# Reading a nanobody interface on a bacterial four helix bundle protein

An asparagine in a short loop between helices was the most distinctive residue of this site, with side chains from all three CDRs of the starting nanobody gathered around it. It belonged to the target, a bacterial four helix bundle protein. All structures and binding outcomes here were computed rather than measured.

Target sequence: MKTANVVKDKSLAFGVRIVRMVRHLLKDSTYAEHPIFAQILKSGTSIGANIREAEHAESIDDFKHKLKIALKEANETLYWLEILFRSNYVSEKEYESMICDCTEINKILVSIINTLNKKSK

Starting nanobody: QVQLVESGGGLVQAGGSLRLSCTASGRTEDIDSNAWFRQAPGKEREFLATVYWKSGSTYYMDSVKGRFTISRDKGKNTVYLQMDSLKPEDTAVYYCTAREYDGDRARYWGQGTQVTVSS

Numbering runs sequentially along each chain, without an antibody scheme. The asparagine was target N88, initially contacted by binder S33, A35, T50, Y52 and R107. Each mutant was built on the best design so far, called the baseline, and compared with it. All mutations were in the binder.

## 1. A to L at position 35

Changing A to L at position 35 was predicted to destabilize the complex severely. This CDR1 alanine had rested its methyl group against target N88, and the leucine version could not be placed reliably on the target. Leucine probably needed more room than the space beside N88 allowed.

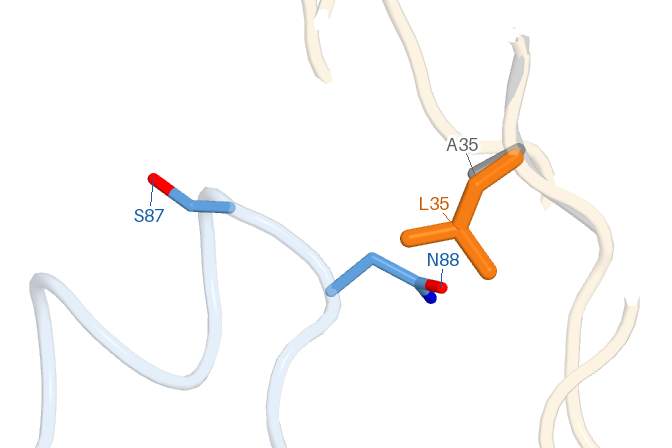
A to L at position 35, overlaid on the earlier pose, with the old side chain in gray, the new one in orange, and target S87 and N88 in blue. The close-ups each come from a single predicted structure, whose polar contacts are dashed; the description keeps to bonds found in a majority of the models.

## 2. T to W at position 97

With T to W at position 97, the mutant ranked far worse. T97, at the base of CDR3, had only grazed target N88, and tryptophan left no dependable binding model. A light contact need not mean there is a cavity to fill, and the indole ring may simply not have fitted.

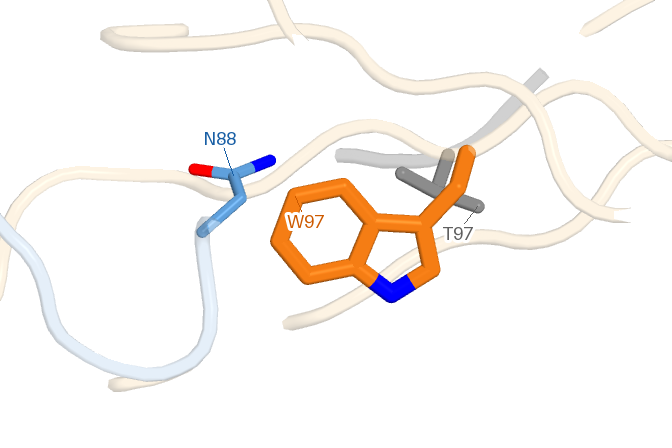
T to W at position 97, beside target N88.

## 3. S to A at position 55

Predicted affinity was much lower after mutating S to A at position 55. The CDR2 serine had hydrogen-bonded to target E92, whereas the alanine mutant had no convincing bound arrangement. Since alanine is serine without its hydroxyl, that small polar group appeared to matter.

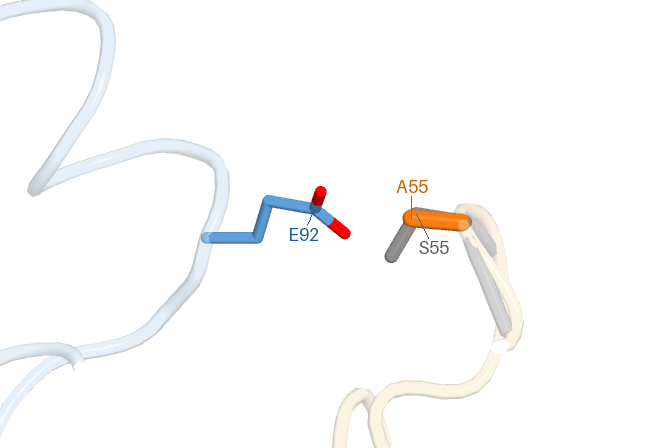
S to A at position 55, overlaid on the earlier pose near target E92.

## 4. D to P at position 104

The modelled interaction got stronger with D to P at position 104. The CDR3 aspartate had brushed target H24, while proline made no consistent target contact, and binder R107 lost a hydrogen bond to target N88. These contacts did not explain the gain, though proline may have restricted the loop to a useful shape. This mutant became the baseline.

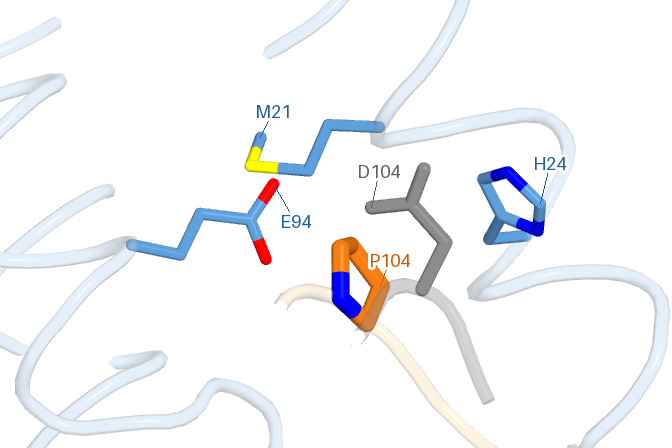
D to P at position 104, with target M21, H24 and E94.

## 5. R to Y at position 105

Mutating R to Y at position 105 made predicted binding far weaker. R105 in CDR3 had only a marginal contact with target D28, yet the mutant could not be docked with confidence. Losing a positive charge near that acid might have contributed, but so faint a contact left the size of the drop unexplained.

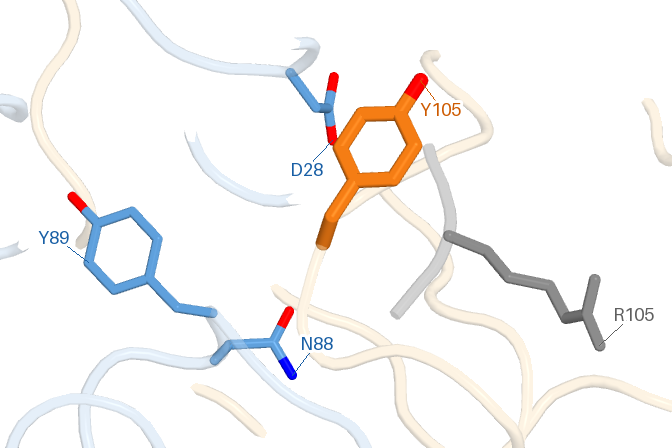
R to Y at position 105, overlaid on the earlier pose with target D28, N88 and Y89.

## 6. Y to D at position 59 and D to Q at position 102

Together, Y to D at position 59 and D to Q at position 102 ranked far worse. In the baseline, Y59 of CDR2 lay against target F85 and R86, and D102 of CDR3 formed a salt bridge with target K93. No trustworthy complex emerged for the mutant. It had given up both an aromatic surface and a charge pair, and either loss could have been responsible.

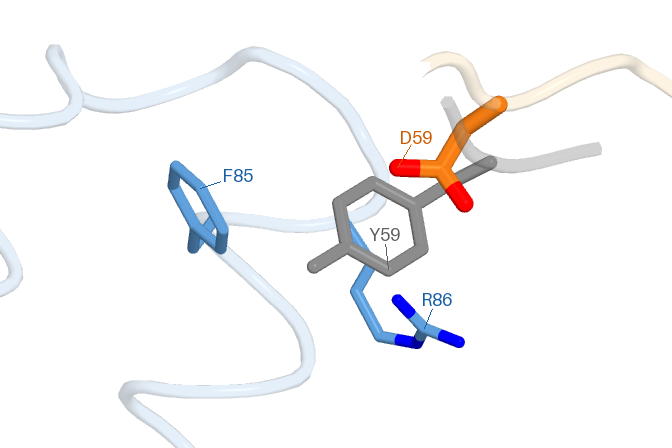
Y to D at position 59, beside target F85 and R86.

## 7. S to K at position 55 and D to I at position 102

Predicted affinity was lower for S to K at position 55 combined with D to I at position 102. Lysine replaced the serine's hydrogen bonds to target E92 with packing, and reached target E96 for a salt bridge. Isoleucine lost the bridge to target K93 and found no lasting partner, while binder R99 stopped leaning on target S91. The new charge pair apparently fell short of repaying those losses.

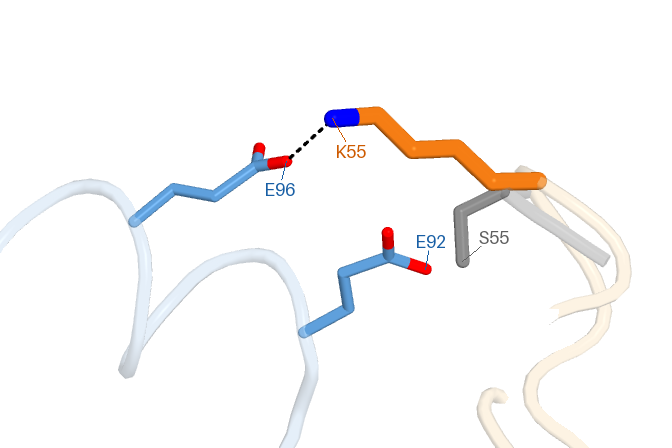
S to K at position 55, with target E92 and E96.

## 8. Y to R at position 52

A change of Y to R at position 52 was predicted to destabilize the complex greatly. This CDR2 tyrosine had packed against target F85, S91 and E92, and hydrogen-bonded to N88 and the backbone of F85 and V90. With arginine, the binding geometry became uncertain. Arginine can donate hydrogen bonds, but its flexible, charged chain was probably a poor substitute for a ring holding a hydroxyl in place.

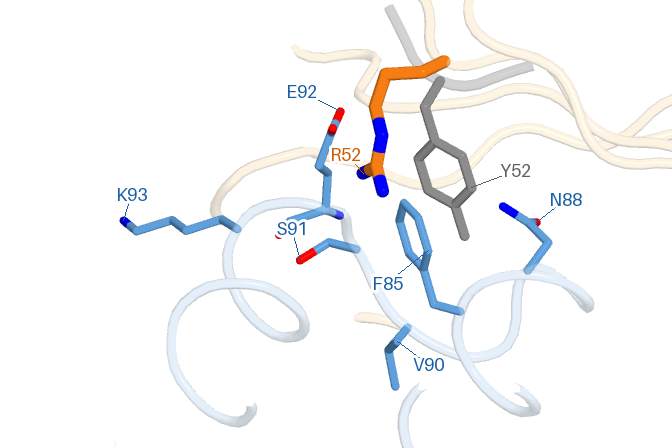
Y to R at position 52, overlaid on the earlier pose among target F85, N88, V90, S91, E92 and K93.

## 9. R to G at position 99 and P to L at position 104

The modelled interaction got much weaker with R to G at position 99 plus P to L at position 104. R99 in CDR3 had hydrogen-bonded to the backbone of target N88 and stretched across Y89, V90 and S91, whereas binder P104 had no regular partner. The mutant lacked a reliable pose. Removing the arginine side chain was a plausible cause, although both mutations could also have loosened CDR3.

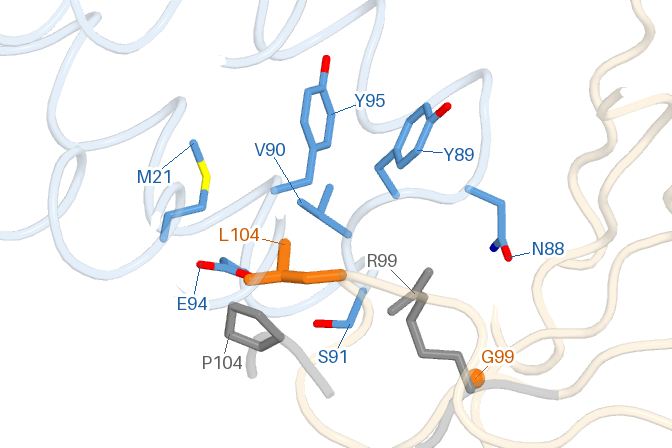
R to G at position 99 and P to L at position 104, overlaid on the earlier pose with target residues including N88, Y89, V90, S91 and E94.

## 10. S to K at position 57

Mutating S to K at position 57 was predicted to stabilize the complex. The CDR2 serine had made no persistent contact, but lysine settled against target F85, even as binder S55 lost its backbone hydrogen bond to target E92. Lysine's long hydrocarbon stem can cover an aromatic ring, which may explain the benefit. K57 joined P104 in the baseline.

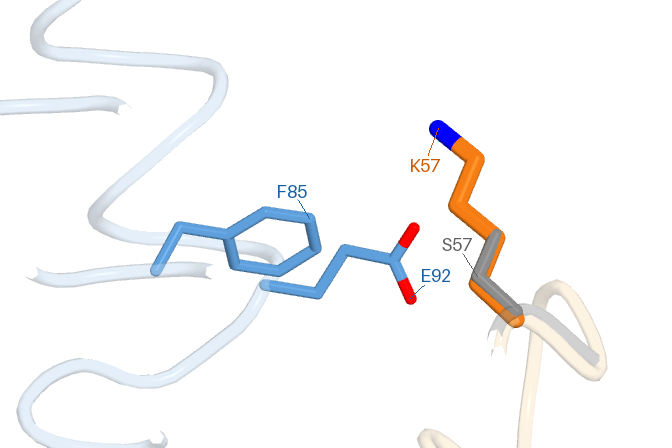
S to K at position 57, with target F85 and E92.

## 11. S to N at position 55 and T to A at position 97

Pairing S to N at position 55 with T to A at position 97 gave far weaker predicted binding. S55 had hydrogen-bonded to target E92 and T97 had skimmed target N88, but the mutant's placement was unresolved. Asparagine may have been too long to reproduce the serine's bond, or alanine may have unsettled the base of CDR3.

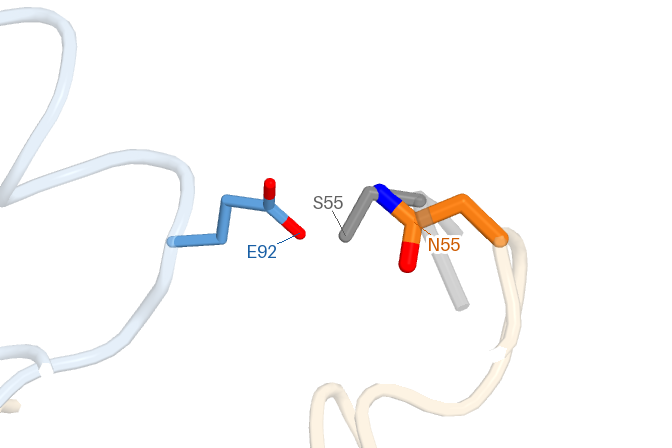
S to N at position 55, overlaid on the earlier pose beside target E92.

## 12. Y to I at position 59 and A to P at position 106

The mutant carrying Y to I at position 59 and A to P at position 106 ranked much worse. Y59 had covered target F85 and R86, while A106 in CDR3 had scarcely reached target D28. Afterwards, no credible binding mode remained. Branched isoleucine might not replace a flat ring, and proline might have distorted the loop, but the two effects could not be separated.

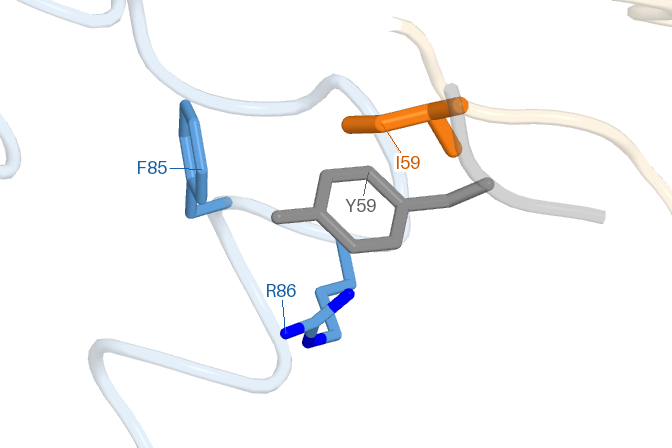
Y to I at position 59, next to target F85 and R86.

## 13. Y to T at position 52 and Y to H at position 101

Predicted affinity was far lower with Y to T at position 52 and Y to H at position 101. Threonine still touched target F85 and E92, but lost the packing on S91 and all the tyrosine's hydrogen bonds. In CDR3, position 101 traded packing on target K93 for a backbone hydrogen bond to S91.

Elsewhere, binder D32 and F47 gained packing on target E92 and N88 respectively, and binder K57 formed a salt bridge with E92. Those additions did not rescue the mutant, possibly because the tyrosine's bonds to the target backbone were worth more.

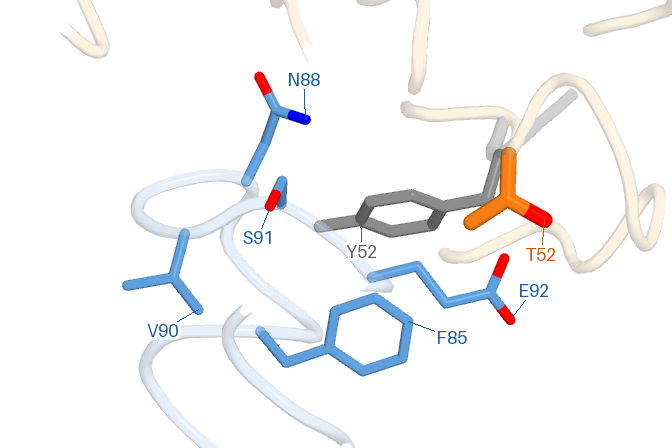
Y to T at position 52, among target F85, N88, V90, S91 and E92.

## 14. E to L at position 100 and R to Y at position 105

Combining E to L at position 100 with R to Y at position 105 made predicted binding stronger. E100 had just reached target S91, and L100 had no stable contact. R105 had lacked a steady partner in this baseline, but Y105 nestled against target M21, H24, L25, V90 and E94 and hydrogen-bonded to E94. Such a partly hydrophobic patch with a polar rim can suit both ring and hydroxyl.

The binder framework also engaged, with E44 contacting target T30 and the A32 backbone, and R45 forming a salt bridge with target D28. Binder D32 no longer sat close to the like charge of target E92, although hydrogen bonds from binder Y52 to target N88 and from binder R99 to the target Y89 backbone disappeared.

The same tyrosine had ranked far worse in mutant 5, so its effect seemed to depend on L100, K57 or both, perhaps through a shift in CDR3. Neither new mutation could take sole credit, and both entered the baseline.

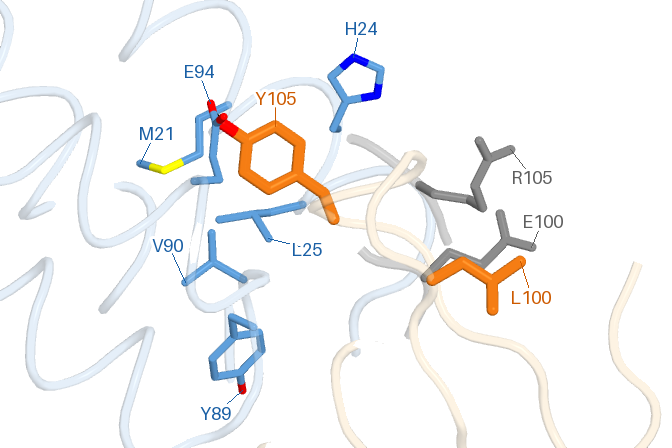
R to Y at position 105 and E to L at position 100, with the old binder overlaid on the new pose near target M21, H24, L25, Y89, V90 and E94.

## 15. T to D at position 50

Switching T to D at position 50 was predicted to destabilize the complex sharply. The CDR2 threonine had both packed against and hydrogen-bonded to target N88, and aspartate yielded no well-defined complex. Burying a charge in that crowded spot probably cost more in lost hydration than a hydrogen bond could return.

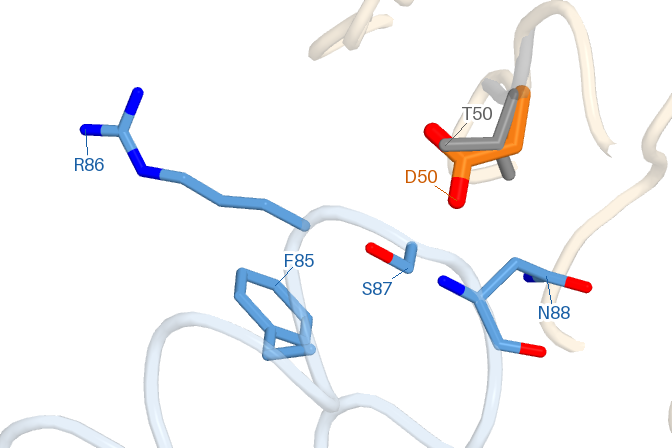
T to D at position 50, overlaid on the earlier pose with target F85, R86, S87 and N88.

## 16. Y to V at position 52 and K to H at position 54

With Y to V at position 52 and K to H at position 54, the modelled interaction got far weaker. Y52 had bonded to the backbone of target F85 and V90 while packing on F85, S91 and E92, and its CDR2 neighbour K54 had hardly touched E92. The mutant could not be positioned with any certainty. Losing the tyrosine was the likelier cause, given mutant 8, though histidine may have contributed.

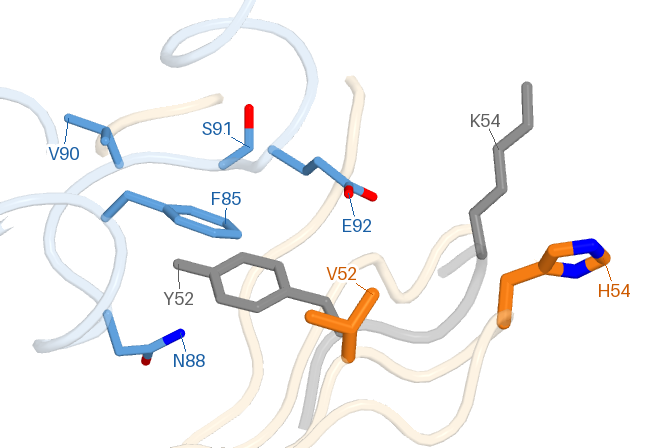
Y to V at position 52 and K to H at position 54, with target F85, N88, V90, S91 and E92.

## 17. G to D at position 56

Predicted affinity was essentially unchanged by G to D at position 56. Neither residue made sustained contact with the target from this CDR2 position, which probably explained the tolerance. Binder Y52 regained a hydrogen bond to target N88 while binder R99 lost one. The mutation was not carried forward.

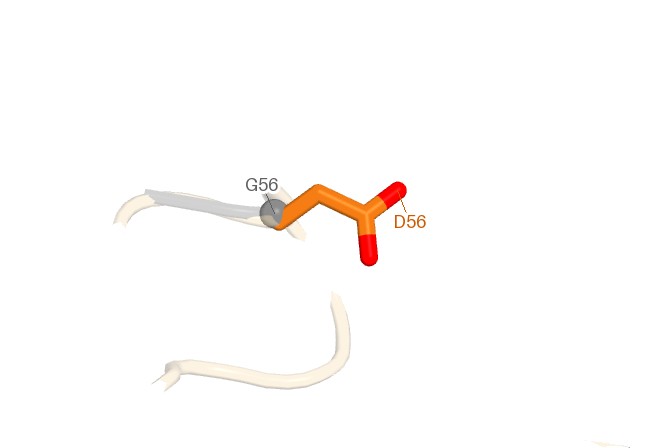
G to D at position 56, with no target residue near enough to be drawn.

## The best design and what the predictions favored

Mutant 14 was the overall best, ranking far better than the start with a confidently predicted interface. It carried S to K at position 57, E to L at position 100, D to P at position 104 and R to Y at position 105.

Final nanobody: QVQLVESGGGLVQAGGSLRLSCTASGRTEDIDSNAWFRQAPGKEREFLATVYWKSGKTYYMDSVKGRFTISRDKGKNTVYLQMDSLKPEDTAVYYCTARLYDGPYARYWGQGTQVTVSS

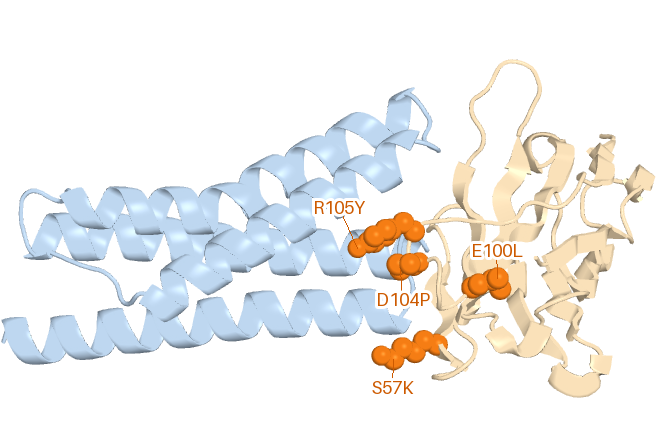
The whole final complex, with the target in pale blue, the binder in pale orange, and side chains that differ from the start as orange spheres.

The predictions favored compact, uncharged side chains close around target N88: binder S33 and T50 for hydrogen bonds and A35 for packing. Binder R99 and R107 reached in to hold the backbone of the same residue.

Around target F85 and E92, the preferred CDR2 had tyrosine at 52 for packing and backbone hydrogen bonds, a small hydroxyl at 55, and a long lysine at 57. Y59 added an aromatic surface, although it was only tested in double mutants.

In CDR3, the models favored proline at 104, which in the final complex packed against target E94 and shared a backbone hydrogen bond with S91. Tyrosine at 105 covered the patch around target M21 and L25, but was favored only in the design that also had L100 and K57. There, framework E44 and R45 extended the interface to target T30 and D28.

The predictions argued against extra bulk at binder positions 35 and 97, a negative charge at 50, and replacing Y52 or S55. On the less direct evidence of paired mutations, they also favored leaving Y59 and R99 in place.